Engineer: The target is a DUF1488 domain-containing protein from Burkholderia, with this sequence: MTNSFGWTYLRRDSDLVFHHQIGSKTFQVQVTHECLGDVFGSDGTREGDEKALSTNMSQIARIATAKALAGAESPLLVTNSDF

The starting binder is an antibody Fv: VH: QVQLVQSGAEVKKPGASVKVSCKASGYNLLDDFMNWVRQAPRQGLEWMGMIFPFFSITRYAQKFKDRVTMTRDTSTSTVYMELSSLRSEDTAVYYCARENIVLPGEEMEMYWGQGTLVTVSS VL: DIVMTQTPLSLSVTPGQPASISCRSSESLVSDFGSQALYWYLHKPGQPPQLLIYLASTRASGVPDRFSGSGSGTDFTLKISRVEAEDVGVYYCMQAFNVINTFGGGTKVEIK

Predicted structure:
């Protein structure tokens, strides 16, 4: 799926998943519905969650990068506890 | 706009340690990777390692892993590279180099410090 | 660590003529989505290294189109279609496949 910001995502239940390349490896990054609401202020709608993810992509990518460097495998899960 | 300013030249004896600083401005130090690369006289470029300052996560080339330590000080936007048990072959110019995390629609960018000469002589 | 081997060690080129530099890795640099974790740098004396090509074939911003990168897997090539005086220096390939980077040995390019 492609959002209005021109990048591709998947839905996994209520969560959003996107791909992020770190070095030569591509990781699935899964951001929980709860994180998008509680941390990033989404109103819980599909559009609100997409906007929250897109607006906060750099912060989310930093967390995902750290998890990948620490040896985590896909999907790299980003939750409230990461903040 | 992005600038990396390194500490000045140093002269060391074999067996000593050196700590080179790299002060960043024009971007958030925590957002990207900082690499360290050296070049000895009449030699090629040699990647030493990197730090991801946000979590202080490091990766070191095998050759240096037992002697190098990379750290950061977020309050001064500075990263450090410390090389211990110096030998004459460690005489080189040491560079810090900032590498962005490439987000969708971005280009890879690399910014280099001016270099720091470390001379190891008896 | 992945070993990078460059050839030739040096290259003497008449101005306006093409140049070609080869780089071979000890392991495949192909990512899960087909990108190649291979980079080309130019290092001129007294200056920091300059990124020319990233991901094997993408030119960095401000790099002239006479520079091109190609290759896949373990074998990579940098081409300069017409060498100019400003292109003199030492060219390095570098791999970044597994976050541990490794430079090739370098190729010195000189004008005849």
């Amino acid at each position: 799926m492609t959002n209005s910001f021109g990048w591709t995502y998947l839905r996994r239940d209520s969560d959003l998943v996107f791909h992020h390349q770190i070095g030569s490896k591509t990781f699935q990054v899964q951001v929980t519905h709860e994180c998008l609401g509680d941390v990033f202020g989404s109103d819980g709608t599909r559009e609100g969650d997409e906007k929250a993810l897109s607006t906060n992509m750099s912060q989310i990518a930093r967390i995902a990068t750290a998890k990948a460097l620490a040896g985590a495998e896909s999907p790299l899960l980003v939750t409230n506890s990461d903040f | 706009q992005v600038q990396l300013v390194q500490s000045g030249a140093e002269v060391k004896k074999p067996g000593a340690s050196v700590k080179v600083s790299c002060k960043a401005s024009g971007y958030n130090l925590l957002d990207d990777f900082m690499n360290w690369v050296r070049q000895a006289p009449r030699q090629g470029l040699e990647w030493m390692g990197m730090i991801f300052p946000f979590f202080s996560i490091t990766r070191y080339a095998q050759k240096f892993k037992d002697r190098v330590t990379m750290t950061r000080d977020t309050s001064t936007s500075t990263v450090y590279m410390e090389l211990s048990s110096l030998r004459s072959e460690d005489t080189a110019v040491y560079y810090c180099a900032r590498e962005n995390i490439v987000l969708p629609g971005e280009e890879m960018e690399m910014y280099w410090g001016q270099g720091t000469l470390v001379t190891v002589s008896s | 660590d992945i070993v990078m081997t460059q050839t030739p060690l040096s290259l003497s080129v008449t101005p306006g003529q093409p140049a070609s530099i080869s780089c071979r890795s000890s392991e495949s640099l192909v990512s899960d989505f087909g990108s190649q974790a291979l980079y080309w740098y130019l290092h001129k004396p007294g200056q920091p290294p300059q990124l020319l090509i990233y991901l094997a074939s993408t030119r960095a911003s401000g790099v002239p189109d006479r520079f091109s990168g190609s290759g896949s897997g373990t074998d990579f090539t940098l081409k300069i279609s017409r060498v100019e005086a400003e292109d003199v220096g030492v060219y390095y390939c570098m791999q970044a496949f597994n976050v541990i980077n490794t430079f090739g040995g370098g190729t010195k390019v000189e004008i005849k």

Where is the site?

Analyst: It spans a helical face of the target, including Arg62, Thr65, Ala66 and Leu69, and two strands joined by a loop at Gly23 and Ser24. Numbering is sequential along each chain. Every complex here is a model, and every binding outcome a prediction drawn from it. The starting Fv has no reliable placement on the target, so its contacts are unknown.

Engineer: True or false: heavy-chain F52I, in CDR-H2, makes the Fv a weaker binder.

Analyst: True, it is predicted to weaken. A branched aliphatic group replaces an aromatic ring, but the variant's pose is also uncertain, so contacts offer no explanation.

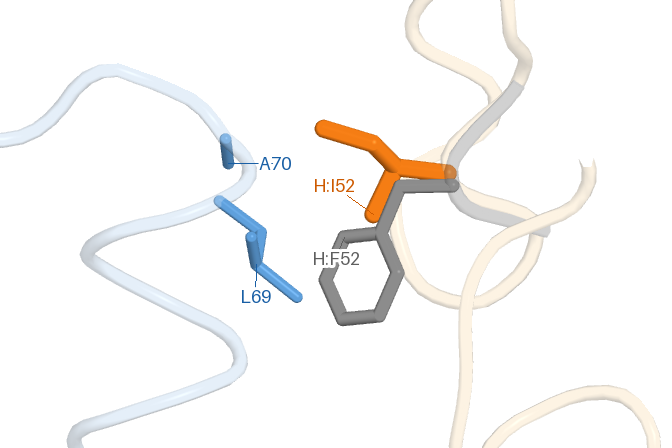
Heavy-chain F52I, with the old binder laid onto the new pose, shows the old side chain in gray, the new in orange, and target Leu69 and Ala70 in blue. In every panel, a dashed line is a polar contact in that particular model; some don't hold up in repeat predictions, and the text doesn't count them.

Engineer: Say what heavy-chain F33Q, in CDR-H1, does to the interaction.

Analyst: It loosens the modelled interaction. No dependable pose emerges, though polar glutamine may be a poor substitute for a nonpolar ring.

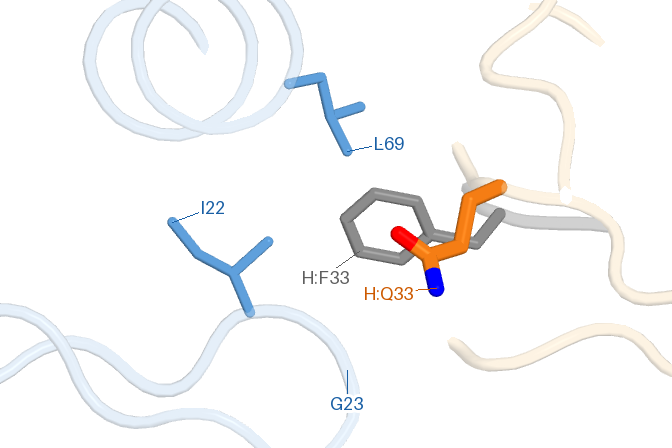
Heavy-chain F33Q appears near target Ile22, Gly23 and Leu69, with the old binder laid onto the new pose.

Engineer: Would heavy-chain F52W, with its larger ring system, be preferred over the incumbent?

Analyst: No, the starting design is predicted to bind better. The placement stays unresolved, but aromatic character alone seems insufficient here.

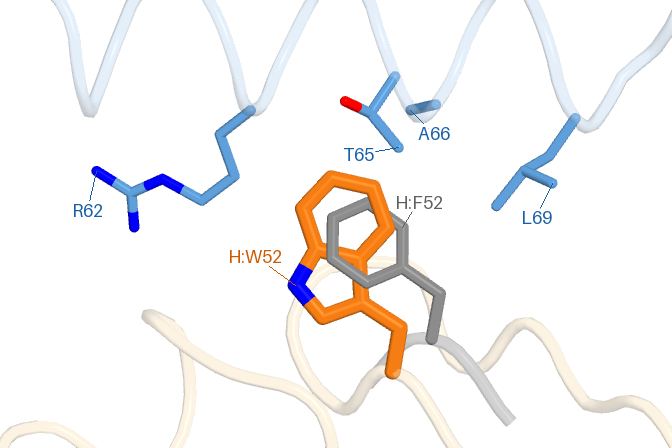
Heavy-chain F52W is shown with target Arg62, Thr65, Ala66 and Leu69.

Engineer: Is the effect of heavy-chain F52T on affinity positive, negative, or null?

Analyst: Negative, by prediction, again without trustworthy contacts. Small polar, aliphatic and larger aromatic replacements all lose, suggesting that phenylalanine's particular shape matters.

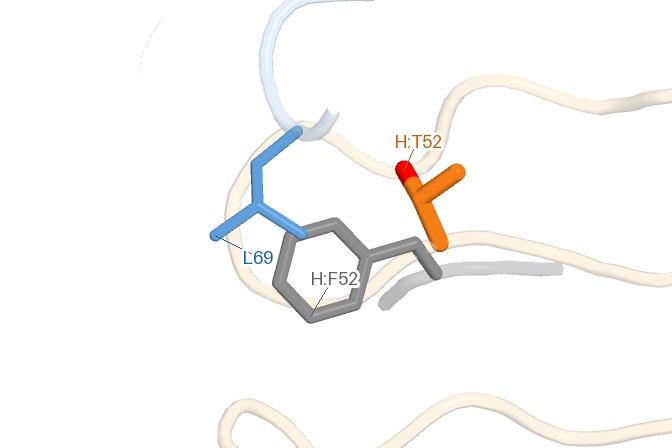
Heavy-chain F52T appears near target Leu69, with the old binder laid onto the new pose.

Engineer: Assume light-chain D32T is introduced in CDR-L1. Is binding predicted to drop?

Analyst: Yes, it is predicted to drop. The substitution removes a negative charge, but without a settled pose the cause is unclear.

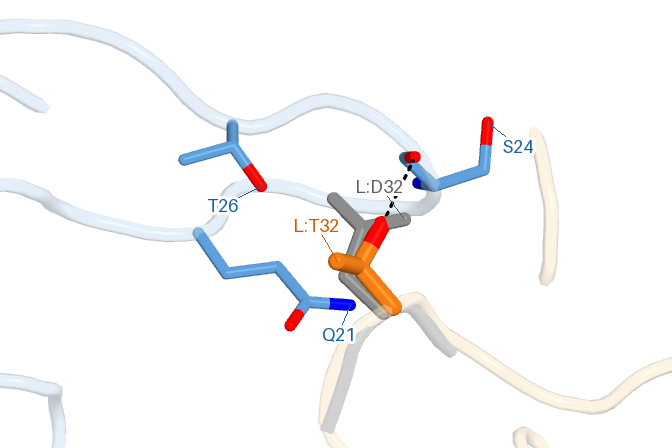
Light-chain D32T appears near target Gln21, Ser24 and Thr26, with the old binder laid onto the new pose.

Engineer: Would light-chain A37G, also in CDR-L1, be considered affinity-maturing?

Analyst: No, computed affinity stays about flat, and the pose remains uncertain. The methyl group seems to matter little. The incumbent stands.

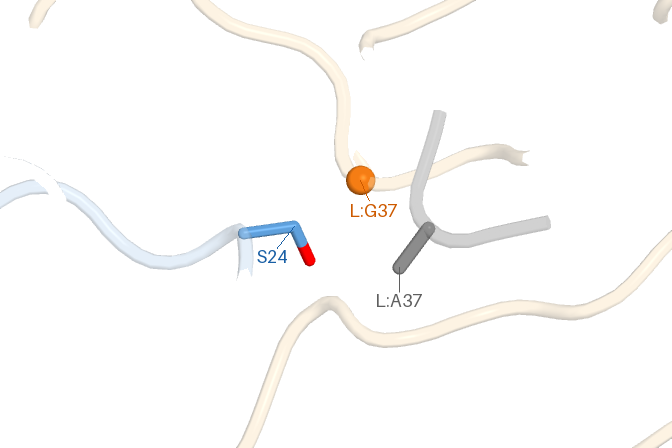
Light-chain A37G is shown with target Ser24.

Engineer: True or false: heavy-chain I57K, in CDR-H2, weakens binding.

Analyst: True, predicted binding is weaker. A flexible, charged side chain may suit this position less than a nonpolar one, though no reliable contacts confirm that.

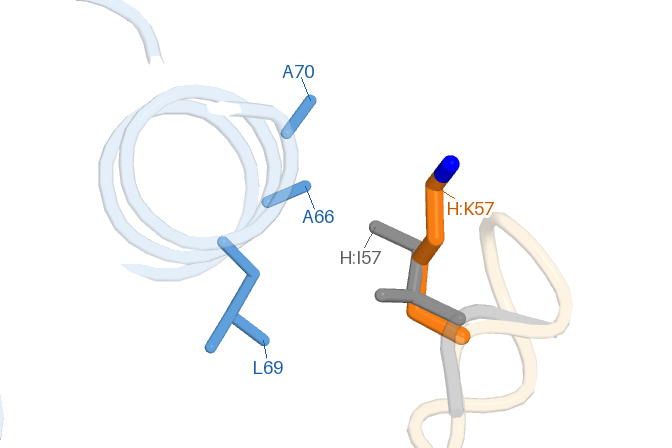
Heavy-chain I57K is shown with target Ala66, Leu69 and Ala70.

Engineer: Say what heavy-chain L103Q, in CDR-H3, does to the interaction.

Analyst: It is expected to loosen it. Glutamine is near leucine in size, so polarity is a plausible cause, but the geometry is unresolved.

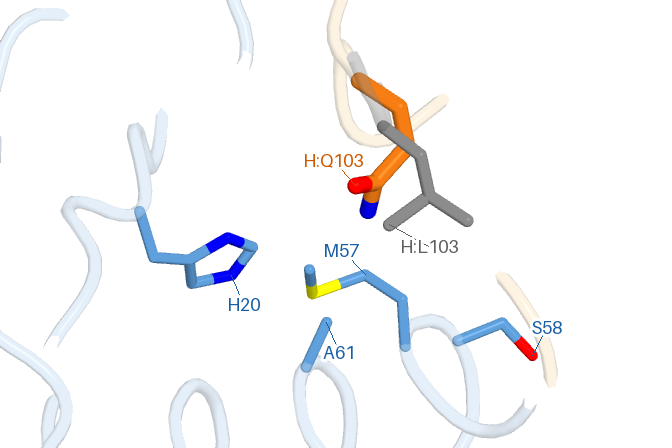
Heavy-chain L103Q is shown with target His20, Met57, Ser58 and Ala61.

Engineer: Would heavy-chain I101E, in the same loop, be preferred over the incumbent?

Analyst: No, the starting design still has better predicted binding. Burying glutamate's charge could be costly, although this pose is too uncertain to establish burial.

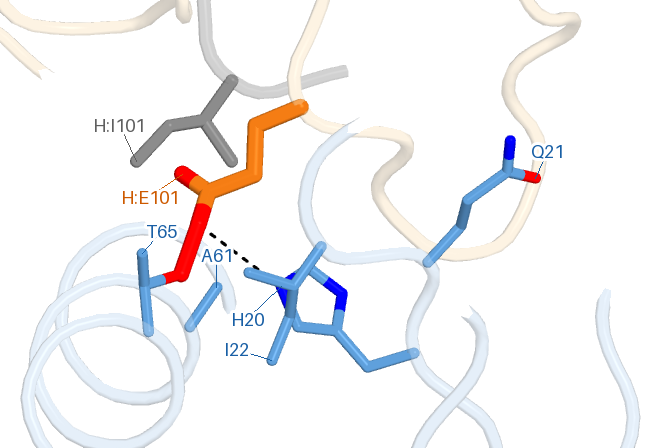
Heavy-chain I101E is shown with target His20, Gln21, Ile22, Ala61 and Thr65.

Engineer: Is the effect of heavy-chain F55R, in CDR-H2, positive, negative, or null?

Analyst: Positive, with a large predicted gain, and this design becomes the incumbent. The Fv now has a credible pose, with heavy-chain Arg55 resting against target Ala66. Arginine may help by packing its stem while leaving its charged tip in water, but that contact alone hardly explains so large a gain.

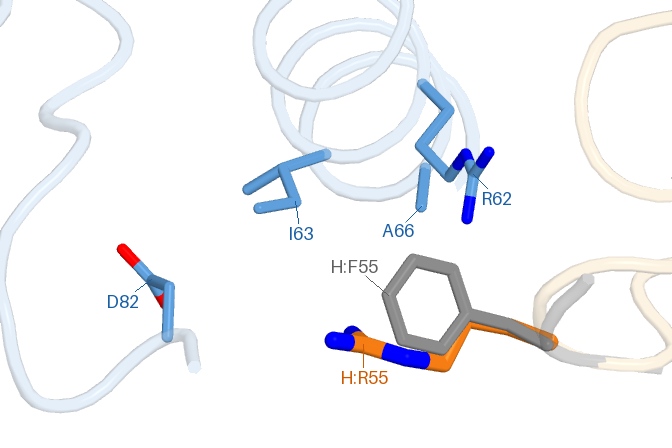
Heavy-chain F55R is shown with target Arg62, Ile63, Ala66 and Asp82.

Engineer: Heavy-chain Val102, in CDR-H3, only grazes target His20. Assume V102P is introduced. Is binding predicted to drop?

Analyst: No, it is predicted to rise, and the substitution is carried forward. Proline likewise just brushes target His20, so contacts do not explain the gain. Its ring restricts the backbone and may steady a useful loop shape.

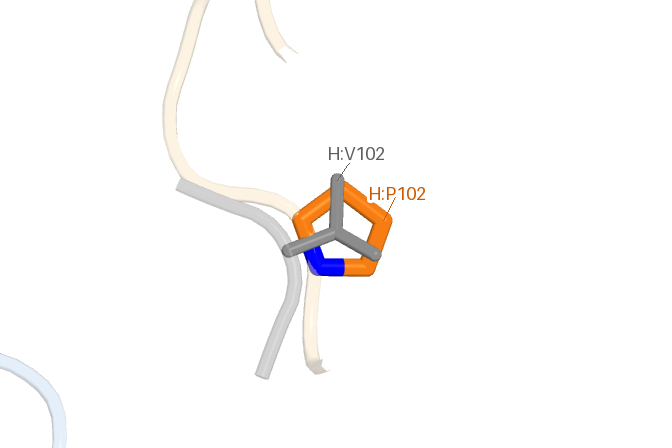
Heavy-chain V102P is shown with no target residue close enough to be drawn.

Engineer: Light-chain Val99, in CDR-L3, lies against target Leu69. Would V99F be considered affinity-maturing?

Analyst: Yes, it improves predicted affinity and joins the incumbent. Phenylalanine keeps the contact with target Leu69 and reaches target Ile22, Phe27 and Ala68, probably filling a hydrophobic patch between helix and strands.

Other contacts shift too. Heavy-chain Ile101 meets target Ile22, light-chain Phe33 meets target Thr26, and light-chain Ser35 hydrogen-bonds to the backbone of target Ser24. Meanwhile, heavy-chain Phe52 leaves target Ala66, heavy-chain Leu103 leaves target Ser58, and light-chain Ser31 leaves target Ser24.

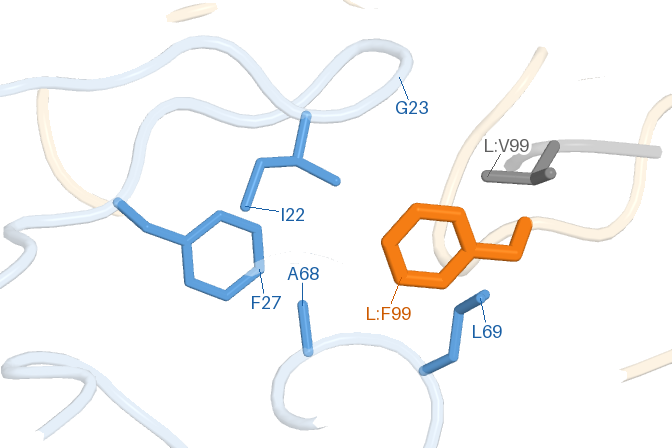
Light-chain V99F is shown with target Ile22, Gly23, Phe27, Ala68 and Leu69.

Engineer: Heavy-chain Phe52 now sits against target Arg62, Thr65 and Leu69. True or false: F52V weakens binding.

Analyst: True, predicted binding is far weaker. Valine retains target Thr65 and Leu69 but loses Arg62. Heavy-chain Ile101 also loses target Ile22, while heavy-chain Phe33 gains target Gly23. Valine is probably too short to cover the helix as the ring does.

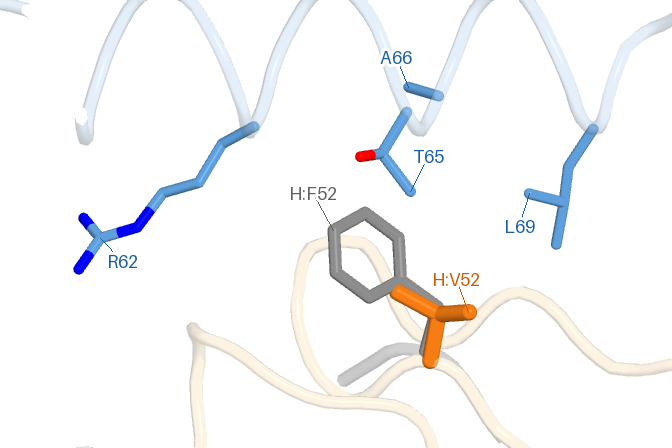
Heavy-chain F52V is shown with target Arg62, Thr65, Ala66 and Leu69.

Engineer: Say what heavy-chain F52E does, replacing that same ring on the helix.

Analyst: It greatly loosens the modelled interaction. Glutamate touches only target Leu69. Heavy-chain Leu30 loses target Arg62, and heavy-chain Phe54 loses target Ile63 and Ala66. New contacts do not compensate: heavy-chain Phe33 with target Ile22, heavy-chain Arg55 with target Ala66, and light-chain Ser35 with the backbone of target Thr26. Taken together, the substitutions here suggest a space shaped for phenylalanine, which stays.

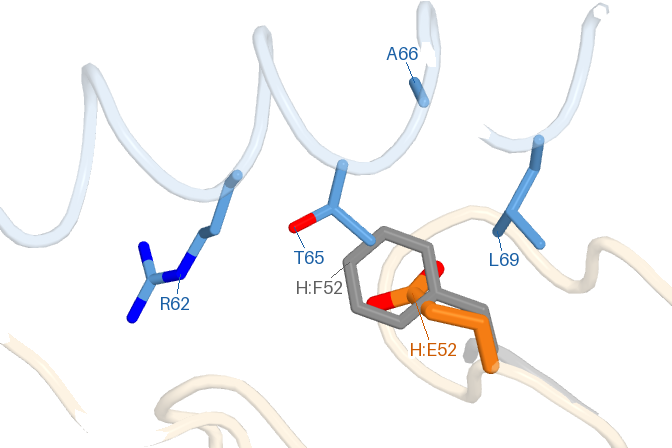
Heavy-chain F52E is shown with target Arg62, Thr65, Ala66 and Leu69.

Engineer: Light-chain Ser35, in CDR-L1, hydrogen-bonds to the backbone of target Ser24. Would S35Q be preferred over the incumbent?

Analyst: No, neither is predicted to bind clearly better, so serine remains. Glutamine instead lies against target Thr26, hydrogen-bonding to its backbone and side chain. One polar attachment apparently replaces another of similar worth.

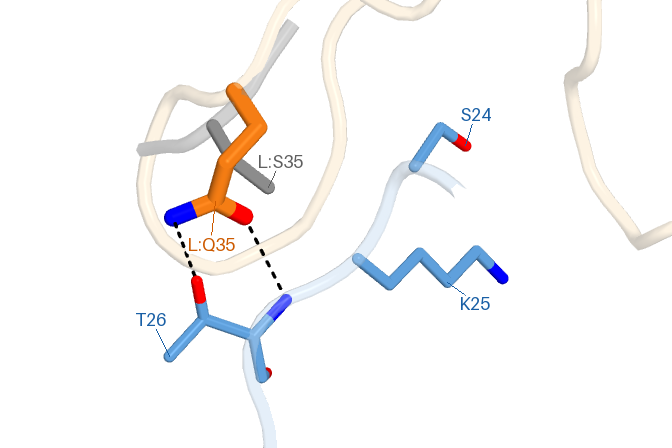
Light-chain S35Q is shown with target Ser24, Lys25 and Thr26.

Engineer: Heavy-chain Leu30, in CDR-H1, leans on target Arg62. Is the effect of L30D positive, negative, or null?

Analyst: Essentially null in the prediction, so leucine is kept. Aspartate still touches target Arg62 but forms no salt bridge, which may be why the opposite charge brings no benefit.

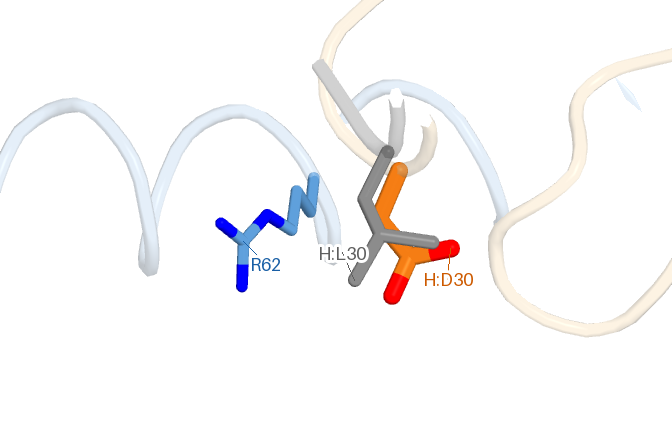
Heavy-chain L30D is shown with target Arg62.

Engineer: Which design ranks highest overall?

Analyst: Heavy-chain F55R+V102P with light-chain V99F, predicted to bind far better than the start, with a confidently modelled interface: VH: QVQLVQSGAEVKKPGASVKVSCKASGYNLLDDFMNWVRQAPRQGLEWMGMIFPFRSITRYAQKFKDRVTMTRDTSTSTVYMELSSLRSEDTAVYYCARENIPLPGEEMEMYWGQGTLVTVSS VL: DIVMTQTPLSLSVTPGQPASISCRSSESLVSDFGSQALYWYLHKPGQPPQLLIYLASTRASGVPDRFSGSGSGTDFTLKISRVEAEDVGVYYCMQAFNFINTFGGGTKVEIK

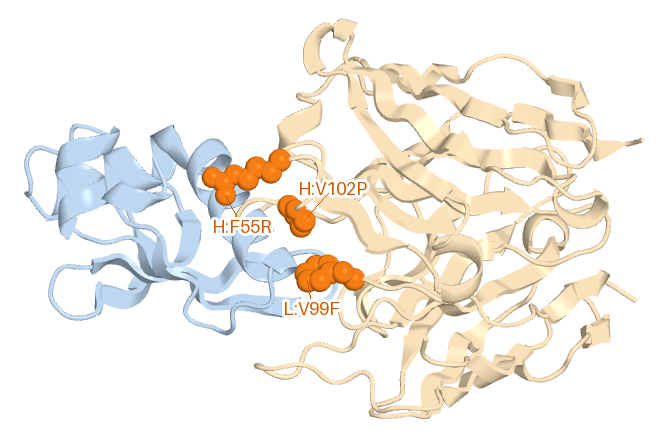
The whole final complex shows the target in pale blue, the binder in pale orange, and side chains that differ from the start as orange spheres.

Engineer: What does this target want from a binder?

Analyst: The predictions favor nonpolar coverage of its helix, especially around target Leu69. They prefer phenylalanine at heavy-chain 33 and 52, and at light-chain 99, where it spans helix and strands. Heavy-chain Phe54, Ile57, Ile101, Leu103 and Pro104 extend the packing.

Polar contacts complete the modelled interface, although these are not tested individually. Heavy-chain Asp31 forms a salt bridge with target Arg62, and hydrogen bonds join heavy-chain Arg59 to the backbone of target Leu69, the light-chain Ala96 backbone to target Ser24, and light-chain Asn98 to target Lys25.

The predictions also favor arginine over phenylalanine at heavy-chain 55 and proline over valine at heavy-chain 102, though neither is a main contact in the final complex. They tolerate aspartate at heavy-chain 30 and glutamine at light-chain 35. They disfavor replacing heavy-chain Phe52 and, in the starting background, putting threonine at light-chain 32 or the tested polar and charged side chains at heavy-chain 33, 57, 101 and 103.